Shaping an antibody Fv against a DUF1877 family protein

An acidic surface poses a chemical problem for a binder. Carboxylates offer salt bridges and hydrogen bonds, but water competes for them, and burying one without a partner is costly. The target here, a DUF1877 family protein from Intrasporangiaceae, presents loops rich in aspartate and glutamate beside strands bearing hydrophobic side chains. Every structure and binding outcome below comes from prediction, with nothing measured.

Target sequence: MGIDVAFFSAPSDAAAAEAERRPGGPLGWPVQVGTRKTGWLRKEAVIEEAGAAFDGFAARGYDGVVNMGKLEELLTGAPYDRLEEDPRWGGEISDDDPPEDCGVLSVTDTLRDALAAAPEGALENIVGAWAQTEELAPQDGEGPTRDDLDRHLAFLHQLRDLAARAHDTGHHLYWYFQT

Starting Fv: VH: QVQLQQSGPGLVKPSGTLSLTCAVSGATNDGYYRKSWVRQSPGRGLEWIGGISGKGNTEYSPSLKSRVTMSVDQPKNQFSLHLTSVTAADTAVYYCARRRRFREYWGQGTLVTVSS VL: DIQLTQSPSSLSVSVGDRVTITCRASQAIRGFAAWYQQKPGKAPKLLLYANTILYSGVPSRFSGSGSGTDFTLTISSLQPEDFATYYCQHQSQGLFFGGGTKVEIK

This is the structural model for those sequences.
């Protein structure tokens, strides 16, 4: 497992940029901040867990650029190659040099809106095709199992719920990753 | 589509200045992209020469920094490399690159030969 | 300055083989690694970013792992089109490349 990831919403790029500086990211994951003595020759880690500062969820195994671009193509019919024209697709959210061990990228508003507006059953209808994209397909060539599809669909429902809340409040979607 | 087109002389005399330009087409929001130059001499691997961050800060390879300058012409959407006091050791294919995390574009490469 | 050492420098392999290429940084870092594929006469092509993330259109037989000083690229079942030279790069610190690994199909 190379990285931990989360999808979250924020009212602006400036607000989302705070997640890059926040210990433990937008969800306030536990981080070690020091050590203390607890006895003779004994030390314990000092752990801070700030807790969630942003509406979001952990989403190991999904990226906010390629996986989301393929999802948007399936939901809207807009060609994947046209995403280069949208500055929010995998977009940098500040002009500061990024941290070396984490980052935040924007997600398109068109994907947020498509997810928020998706009719009942729309995610179920596309999850099979999404699971078979080159980047998500199982390595063994057998195609996705039922368990794979259930896992992908659970993620899509979490993302849709986040997108709907973001749409309702005028917030944008973002993807956070850390080592 | 975003394309990077390189231009500049393919032959440079020893002790002269190597100058290359990379023109970016098909893009209008270039201020967030890191721009860099990379070279590859015959039989060797890739060597990073230097780059300009999204903030406009330059970084150069320590082995080349006394001889290298990079610049950006933002209205023309171009960036350039200048390498002074060249020798035969600077003969290589030179590539420009433009990157924003998961979006990376390369020029076609320019063979520059340093020869009298 | 971070130096990246790749191993092995070359491989002779057959279609279907599992291939593992390693990249070692000269000092421990909390950055991300990228992996590139380069075929003769062509510019390098990004395969992986942020240690494990596949670039668009890169098949899942490519995978990456590692942290700190040690990073790996794995090809789970080599295909004929995978003949190339592979480079690691540290994404955050001067963008230095590893020395490259030439993968030759037997």
């Amino acid at each position: 497992m190379g990285i931990d990831v989360a999808f979250f919403s924020a009212p602006s790029d400036a607000a989302a940029a705070e997640a890059e500086r926040r210990p433990g990211g937008p969800l306030g994951w536990p981080v070690q901040v020091g050590t203390r003595k607890t006895g003779w020759l004994r030390k314990e880690a000092v752990i801070e867990e700030a807790g969630a500062a942003f509406d979001g969820f952990a989403a190991r195994g999904y990226d906010g650029v390629v996986n989301m671009g393929k999802l948007e193509e399936l939901l809207t019919g807009a060609p994947y190659d046209r995403l280069e024209e949208d500055p929010r697709w995998g977009g940098e959210i500040s002009d500061d040099d990024p941290p070396e061990d984490c980052g935040v990228l924007s997600v398109t508003d068109t994907l947020r809106d498509a997810l928020a507006a998706a009719p009942e059953g729309a995610l179920e209808n596309i999850v099979g095709a999404w699971a078979q994209t080159e980047e998500l397909a199982p390595q063994d060539g057998e195609g996705p199992t039922r368990d794979d599809l259930d896992r992908h669909l659970a993620f899509l429902h979490q993302l849709r719920d986040l997108a709907a809340r973001a749409h309702d409040t005028g917030h944008h979607l973002y993807w956070y990753f850390q080592t | 589509q975003v394309q990077l087109q390189q231009s500049g002389p393919g032959l440079v005399k020893p002790s002269g200045t190597l100058s290359l330009t990379c023109a970016v087409s098909g893009a209008t929001n270039d201020g967030y992209y890191r721009k860099s130059w990379v070279r590859q001499s015959p039989g060797r691997g890739l060597e990073w020469i230097g780059g300009i961050s999204g903030k406009g800060n330059t970084e150069y390879s320590p082995s080349l920094k006394s001889r290298v300058t990079m610049s950006v012409d933002q209205p023309k959407n171009q960036f350039s490399l200048h390498l002074t006091s060249v020798t035969a050791a600077d003969t290589a294919v030179y590539y420009c690159a433009r990157r924003r995390r998961f979006r990376e574009y390369w020029g076609q490469g320019t063979l520059v030969t340093v020869s009298s | 300055d971070i130096q990246l050492t790749q191993s092995p420098s070359s491989l002779s392999v057959s279609v279907g083989d599992r291939v593992t290429i390693t990249c070692r940084a000269s000092q421990a870092i909390r950055g991300f690694a990228a992996w590139y594929q380069q075929k003769p006469g062509k510019a390098p092509k990004l395969l992986l970013y942020a240690n494990t993330i596949l670039y668009s259109g890169v098949p899942s037989r490519f995978s990456g792992s590692g942290s700190g000083t040690d990073f790996t690229l794995t090809i789970s079942s080599l295909q004929p089109e995978d003949f190339a030279t592979y480079y690691c790069q540290h994404q955050s610190q001067g963008l230095f490349f590893g020395g490259g690994t030439k993968v030759e199909i037997k």

Binder residues are labelled HC (heavy chain) or LC (light chain), and unlabelled residues belong to the target. Numbering is sequential along each chain, with no antibody scheme applied. Each candidate is built on and compared with the template, the best design so far.

The first candidate combines HC S53K with LC F32L and ranks lower than the starting template. HC S53 only grazes D97, whereas LC F32, in CDR-L1, lies against E100, D101, C102, F177 and T179. Leucine may cover that patch less well than a flat ring, but the candidate has no reliable docked structure to confirm this.

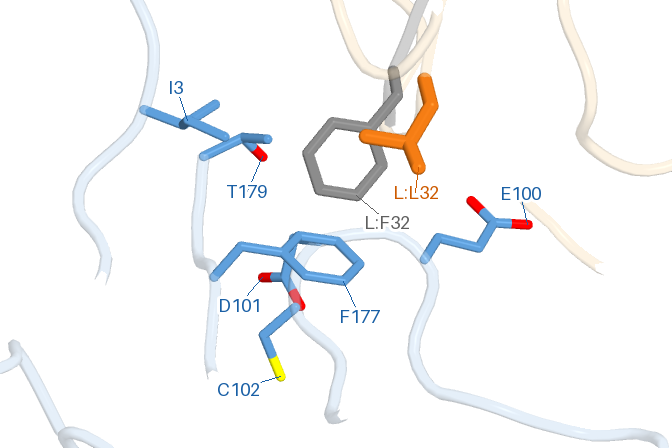
LC F32L near target D101, C102, F177 and T179, with the old side chain gray, the new one orange and target residues blue. Throughout, dashed lines are the polar contacts of just the one model drawn; the discussion ignores those that don't recur across predictions.

With HC R100N, HC R103L and LC G31A, predicted affinity decreases. In the template, these CDR-H3 arginines hydrogen-bond to the backbone at E92 and W89, respectively, while LC G31 hardly meets the target. The new arrangement is uncertain, but losing positive charge beside acidic loops is a plausible cost.

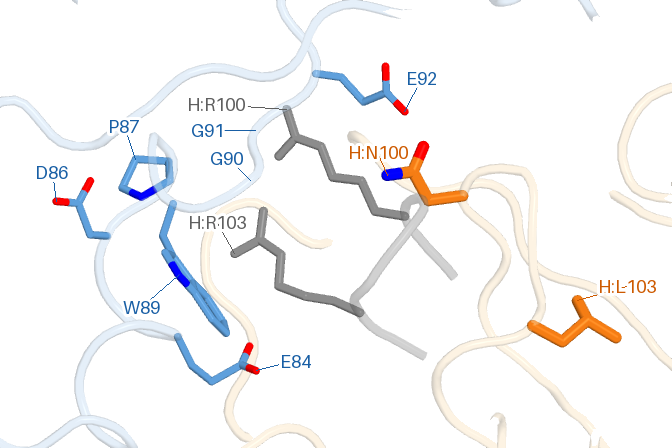
HC R100N and HC R103L, overlaid on the template's pose near target W89 and E92.

Changing CDR-L2 through LC T52N, LC I53E and LC S56R is predicted to diminish binding. LC T52 is marginal, LC I53 rests on I3, D63 and W175, and LC S56 hydrogen-bonds to Y80. No dependable pose emerges. Glutamate could be repelled by D63, and arginine could crowd Y80.

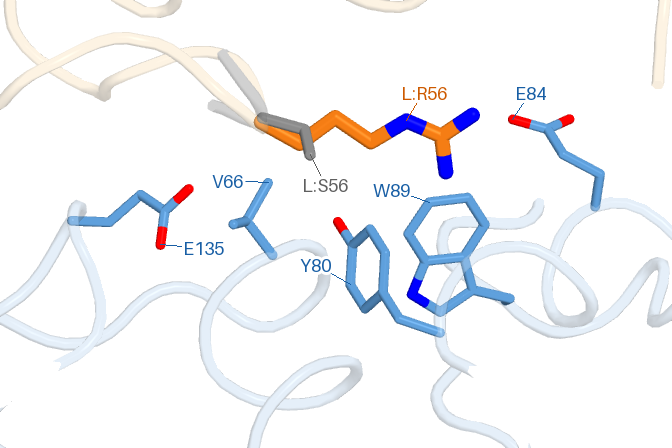
LC S56R, overlaid on the template's pose near target V66, Y80 and E84.

HC R101L with LC S92E also ranks lower. HC R101 stretches across E92, P98, L105 and F177, and LC S92 touches E100. The model cannot place this candidate with confidence, though removing a cation while adding an anion near E100 would be expected to weaken attraction.

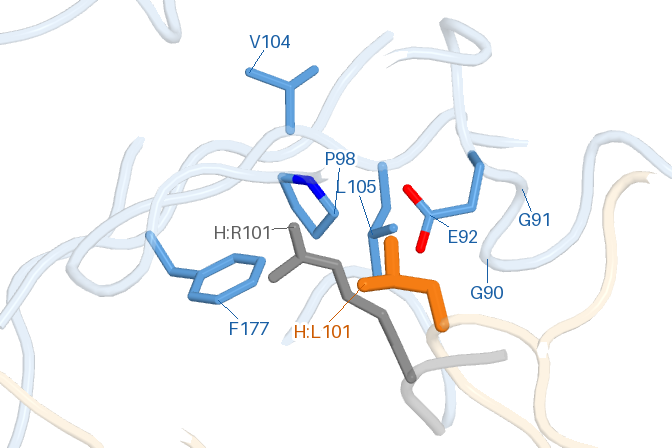
HC R101L, overlaid on the template's pose near target E92, P98, L105 and F177.

For HC S53Y plus LC Q93H, predicted affinity falls. The tyrosine adds bulk near D97, and the histidine replaces a CDR-L3 glutamine that hydrogen-bonds to E100. With the binding geometry unresolved, either could be responsible.

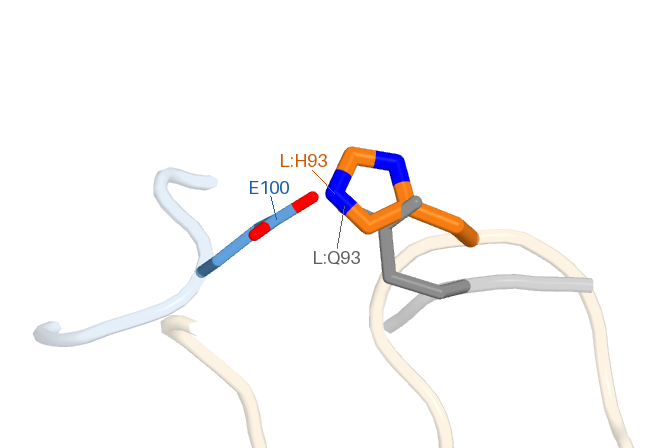
LC Q93H, overlaid on the template's pose beside target E100.

HC E59Y together with LC I53F is predicted to boost binding greatly. LC F53 keeps the isoleucine's contacts with I3, D63 and W175 and also reaches V5, suggesting that the ring fills this largely hydrophobic patch better. HC position 59 has no steady contact before or after, although shedding its negative charge may help. Elsewhere, HC R34 gains a salt bridge to E92, HC N29 meets P87, and LC F32 trades E100 for I3. Both substitutions enter the template.

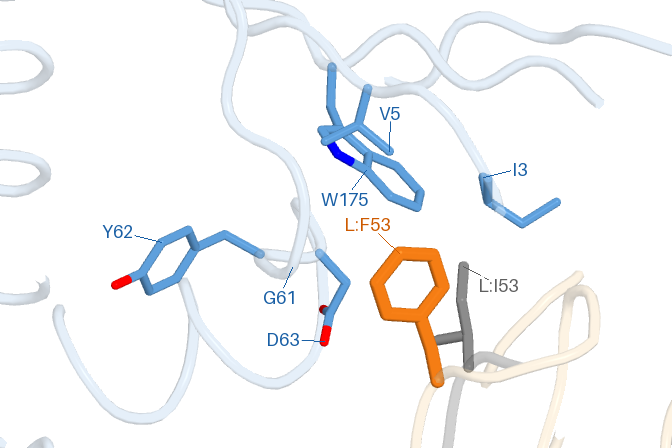
LC I53F among target I3, V5, D63 and W175.

The combination of HC R34S, LC L54D and LC Y55L ranks far lower than this new template and yields no trustworthy complex. Serine cannot keep the salt bridge to E92, and LC Y55 had only brushed V66 and E135. Aspartate replaces a leucine lying against E135, so charge repulsion is one possible cause.

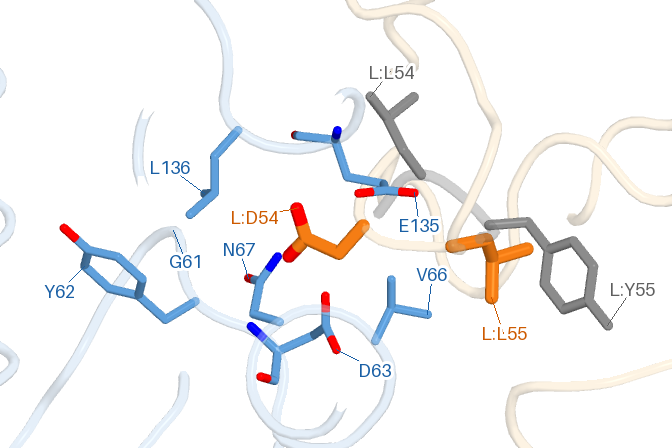
LC L54D and LC Y55L, overlaid on the template's pose near target V66 and E135.

Predicted affinity decreases sharply with LC F32S, LC L54F and LC S92L. Serine gives up the ring's packing on I3, D101, C102 and F177 and scarcely reaches T179, probably the main loss. LC F54 contacts W175 instead of E135, while LC L92 stays against E100. The bonds from HC R34 to E92 and from LC Y49 to D63 also disappear.

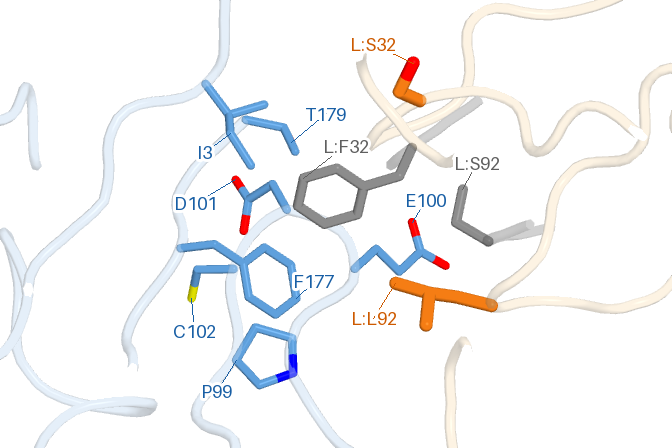
LC F32S and LC S92L near target I3, E100, D101, F177 and T179.

HC T28A and HC N57Y, joined by the reversion LC F53I, are predicted to diminish binding substantially. In the template, the HC T28 backbone hydrogen-bonds to E85, and HC N57 has no lasting contact. The result fits a role for the ring that reaches V5, but the accompanying substitutions and an uncertain pose leave that unproven.

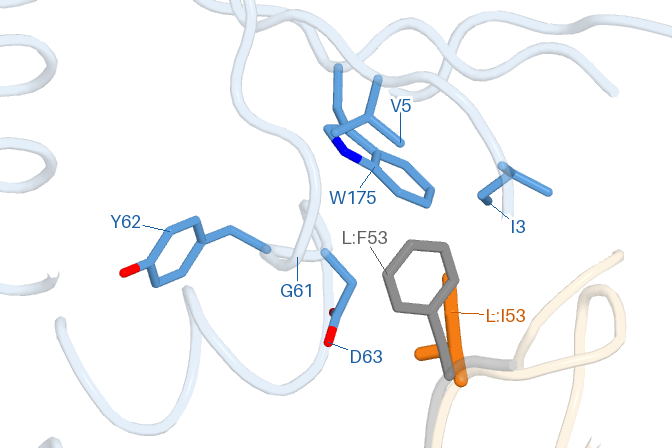
LC F53I near target I3, V5, D63 and W175.

A candidate carrying HC Y32N, HC K35Y and HC R100K ranks higher. HC Y32 had leaned on P87, whereas asparagine lightly touches E92 and D95. HC K100 keeps the positive charge but exchanges the arginine's backbone bonds at D86 and W89 for packing on G91 and E92. HC position 35 stays out of steady contact, and HC R101 gains L105. These mixed changes do not clearly explain the gain. All three substitutions are carried forward.

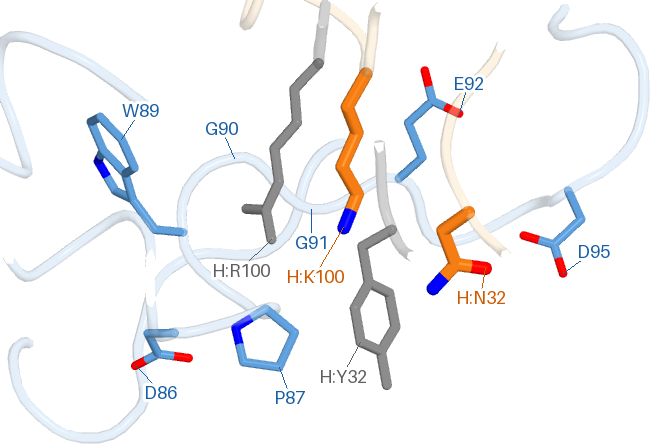
HC R100K and HC Y32N near target P87, G91, E92 and D95.

HC N32S, HC R101M and HC R103H bring a large decrease in predicted affinity. Serine loses the asparagine's light contacts, while histidine preserves the interactions with W89. Methionine holds on to E92 but not P98, L105 or F177, suggesting that arginine's reach matters along with its charge. HC R34 also loses a hydrogen bond to the D96 backbone, and LC Q93 loses its bond to E100.

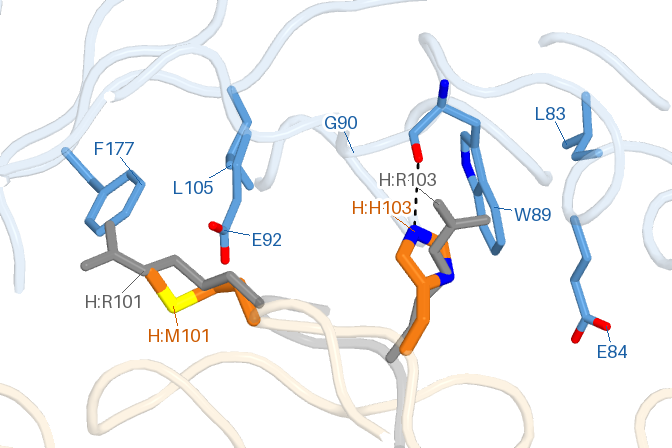
HC R101M and HC R103H near target W89, E92, L105 and F177.

Pairing LC R30W with LC F32Y is predicted to weaken binding markedly. Tryptophan forfeits the salt bridge to D101 and merely skims E100. Tyrosine retains F177 and T179 but loses I3, D101 and C102, perhaps because its hydroxyl fits poorly there.

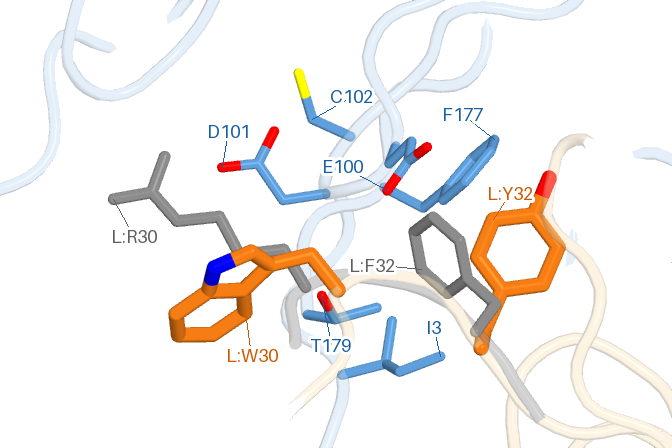
LC F32Y and LC R30W near target I3, D101, C102 and F177.

HC K55S with LC L54H leaves predicted affinity about unchanged, so the template stays. Serine drops the lysine's salt bridge to D95, and histidine lies against E135 as leucine did. That bridge may contribute little, unless the histidine compensates for it.

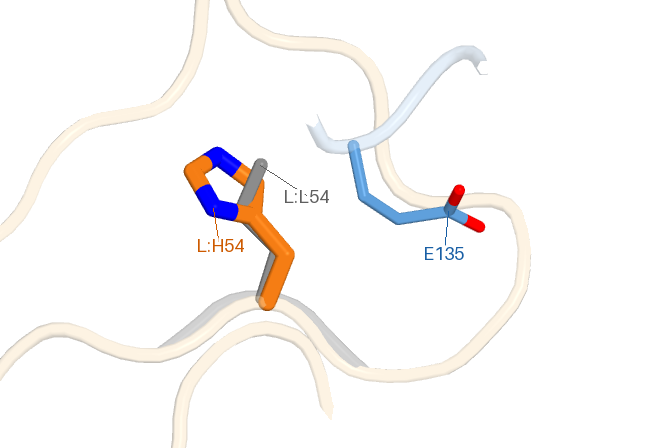
LC L54H beside target E135.

When HC R101Y accompanies LC F32Y, the candidate ranks much lower. HC Y101 touches E92, L105 and F177, but lacks the positive charge, the P98 contact and the backbone hydrogen bond to E92. LC Y32 again misses I3, D101 and C102. That repeated loss suggests a specific fit for phenylalanine, although neither substitution appears alone.

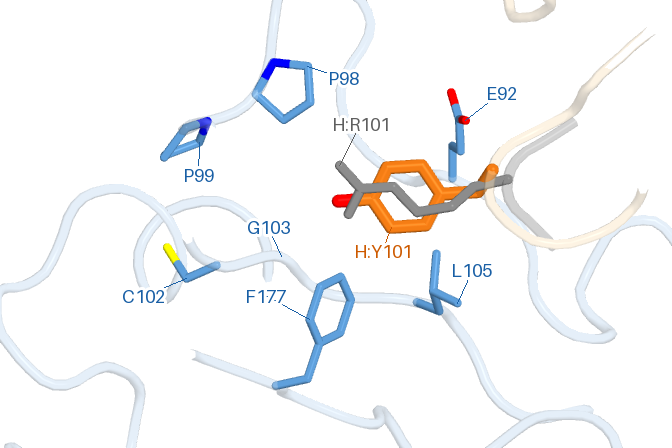
HC R101Y near target E92, P98, L105 and F177.

HC R34S plus LC A50L ranks level with the template and is not kept. Serine loses the hydrogen bond to the D96 backbone. Leucine packs against W175 and F177, where alanine only grazed I3, while HC R101 slips off L105. Gains and losses may cancel, and HC R34 appears replaceable in this setting.

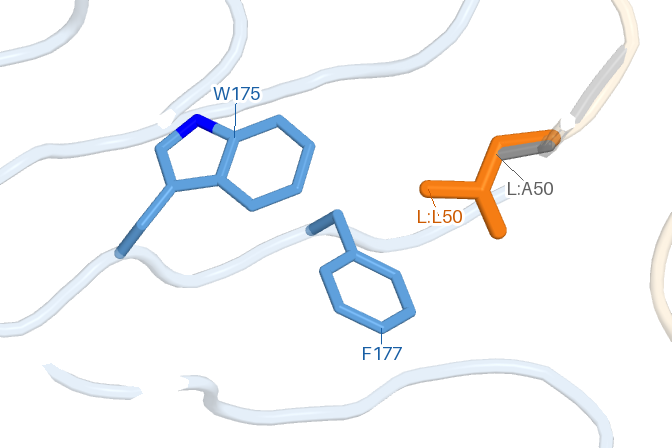
LC A50L against target W175 and F177.

With HC T28S, HC E104N and LC I29L, predicted affinity increases. None of the old side chains holds a steady contact, and of the new ones only HC S28 brushes the target, at E85 and P87. HC N32 now hydrogen-bonds to the E92 backbone and packs on E92 and S94, though CDR-H3 sheds some packing on G91, W89 and W175. The benefit may be indirect, through loop shape or reduced negative charge. This candidate becomes the template.

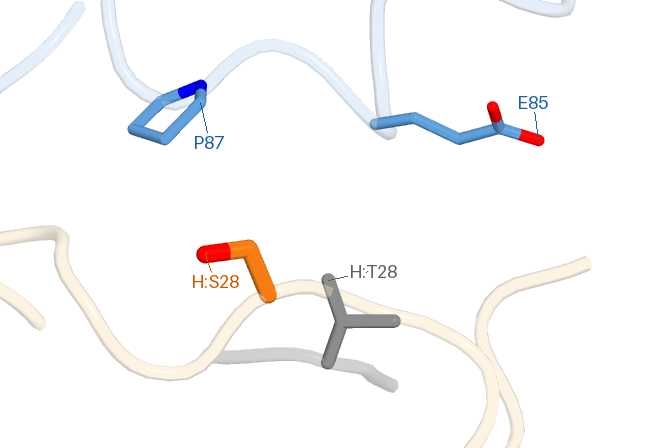
HC T28S near target E85 and P87.

HC S53N, HC K55G and LC R30K together are predicted to diminish binding. HC position 53 remains out of steady contact, and glycine removes the lysine's packing on D95 and salt bridge to D96. LC K30 rests on E100 without the arginine's bridge to D101, so keeping a charge need not keep its pairing. Hydrogen bonds from HC Y59 to D97 and from HC K100 to the W89 backbone vanish too.

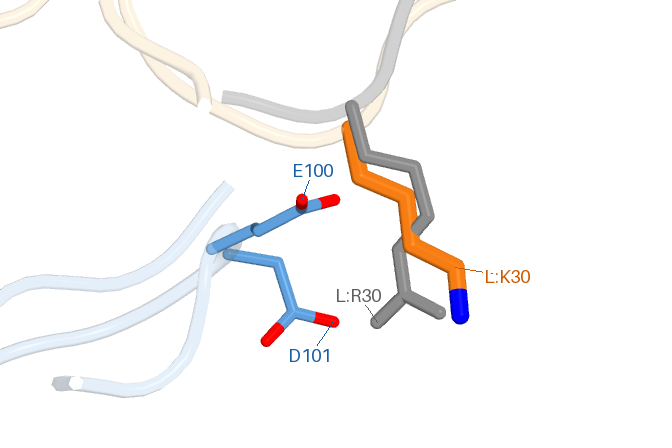
LC R30K near target E100 and D101.

The best design overall is therefore the template carrying HC T28S, Y32N, K35Y, E59Y, R100K and E104N with LC I29L and I53F. It ranks far higher than the start, and its interface is predicted with confidence.

Final Fv: VH: QVQLQQSGPGLVKPSGTLSLTCAVSGASNDGNYRYSWVRQSPGRGLEWIGGISGKGNTYYSPSLKSRVTMSVDQPKNQFSLHLTSVTAADTAVYYCARRKRFRNYWGQGTLVTVSS VL: DIQLTQSPSSLSVSVGDRVTITCRASQALRGFAAWYQQKPGKAPKLLLYANTFLYSGVPSRFSGSGSGTDFTLTISSLQPEDFATYYCQHQSQGLFFGGGTKVEIK

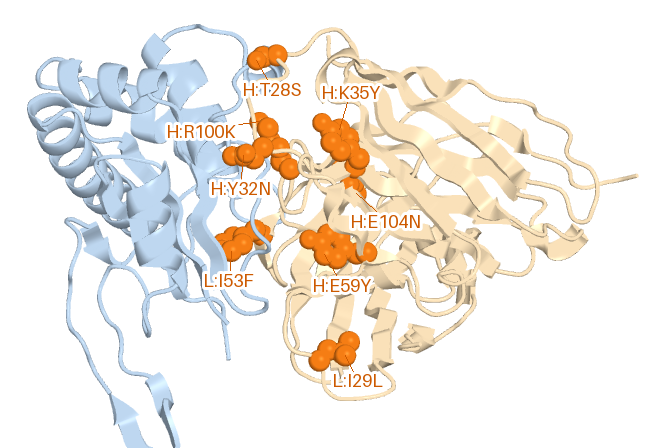
The final complex, with the target pale blue, the binder pale orange and side chains that differ from the start as orange spheres.

For this target, the predictions favor aromatic packing surrounded by positive and polar groups, with the caution that every substitution was tested in combination. Phenylalanine suits LC position 53, over I3, V5 and W175, and LC position 32, over I3, C102 and F177. Arginine suits HC position 101, spanning P98, L105 and F177 while hydrogen-bonding to the loop backbone.

Around that core, the models favor LC R30 paired with D101, HC K100 and HC R103 bonded to the target's backbone, and neutral hydrogen-bonding groups such as HC N32 at E92, HC Y59 at D97 and LC S56 at Y80. HC R34 and HC K55 form salt bridges to D97 and D96 but look more negotiable. The predictions argue against adding carboxylates near the acidic residues, shrinking either LC phenylalanine, putting a hydroxyl on LC F32, or replacing HC R101 with an uncharged side chain.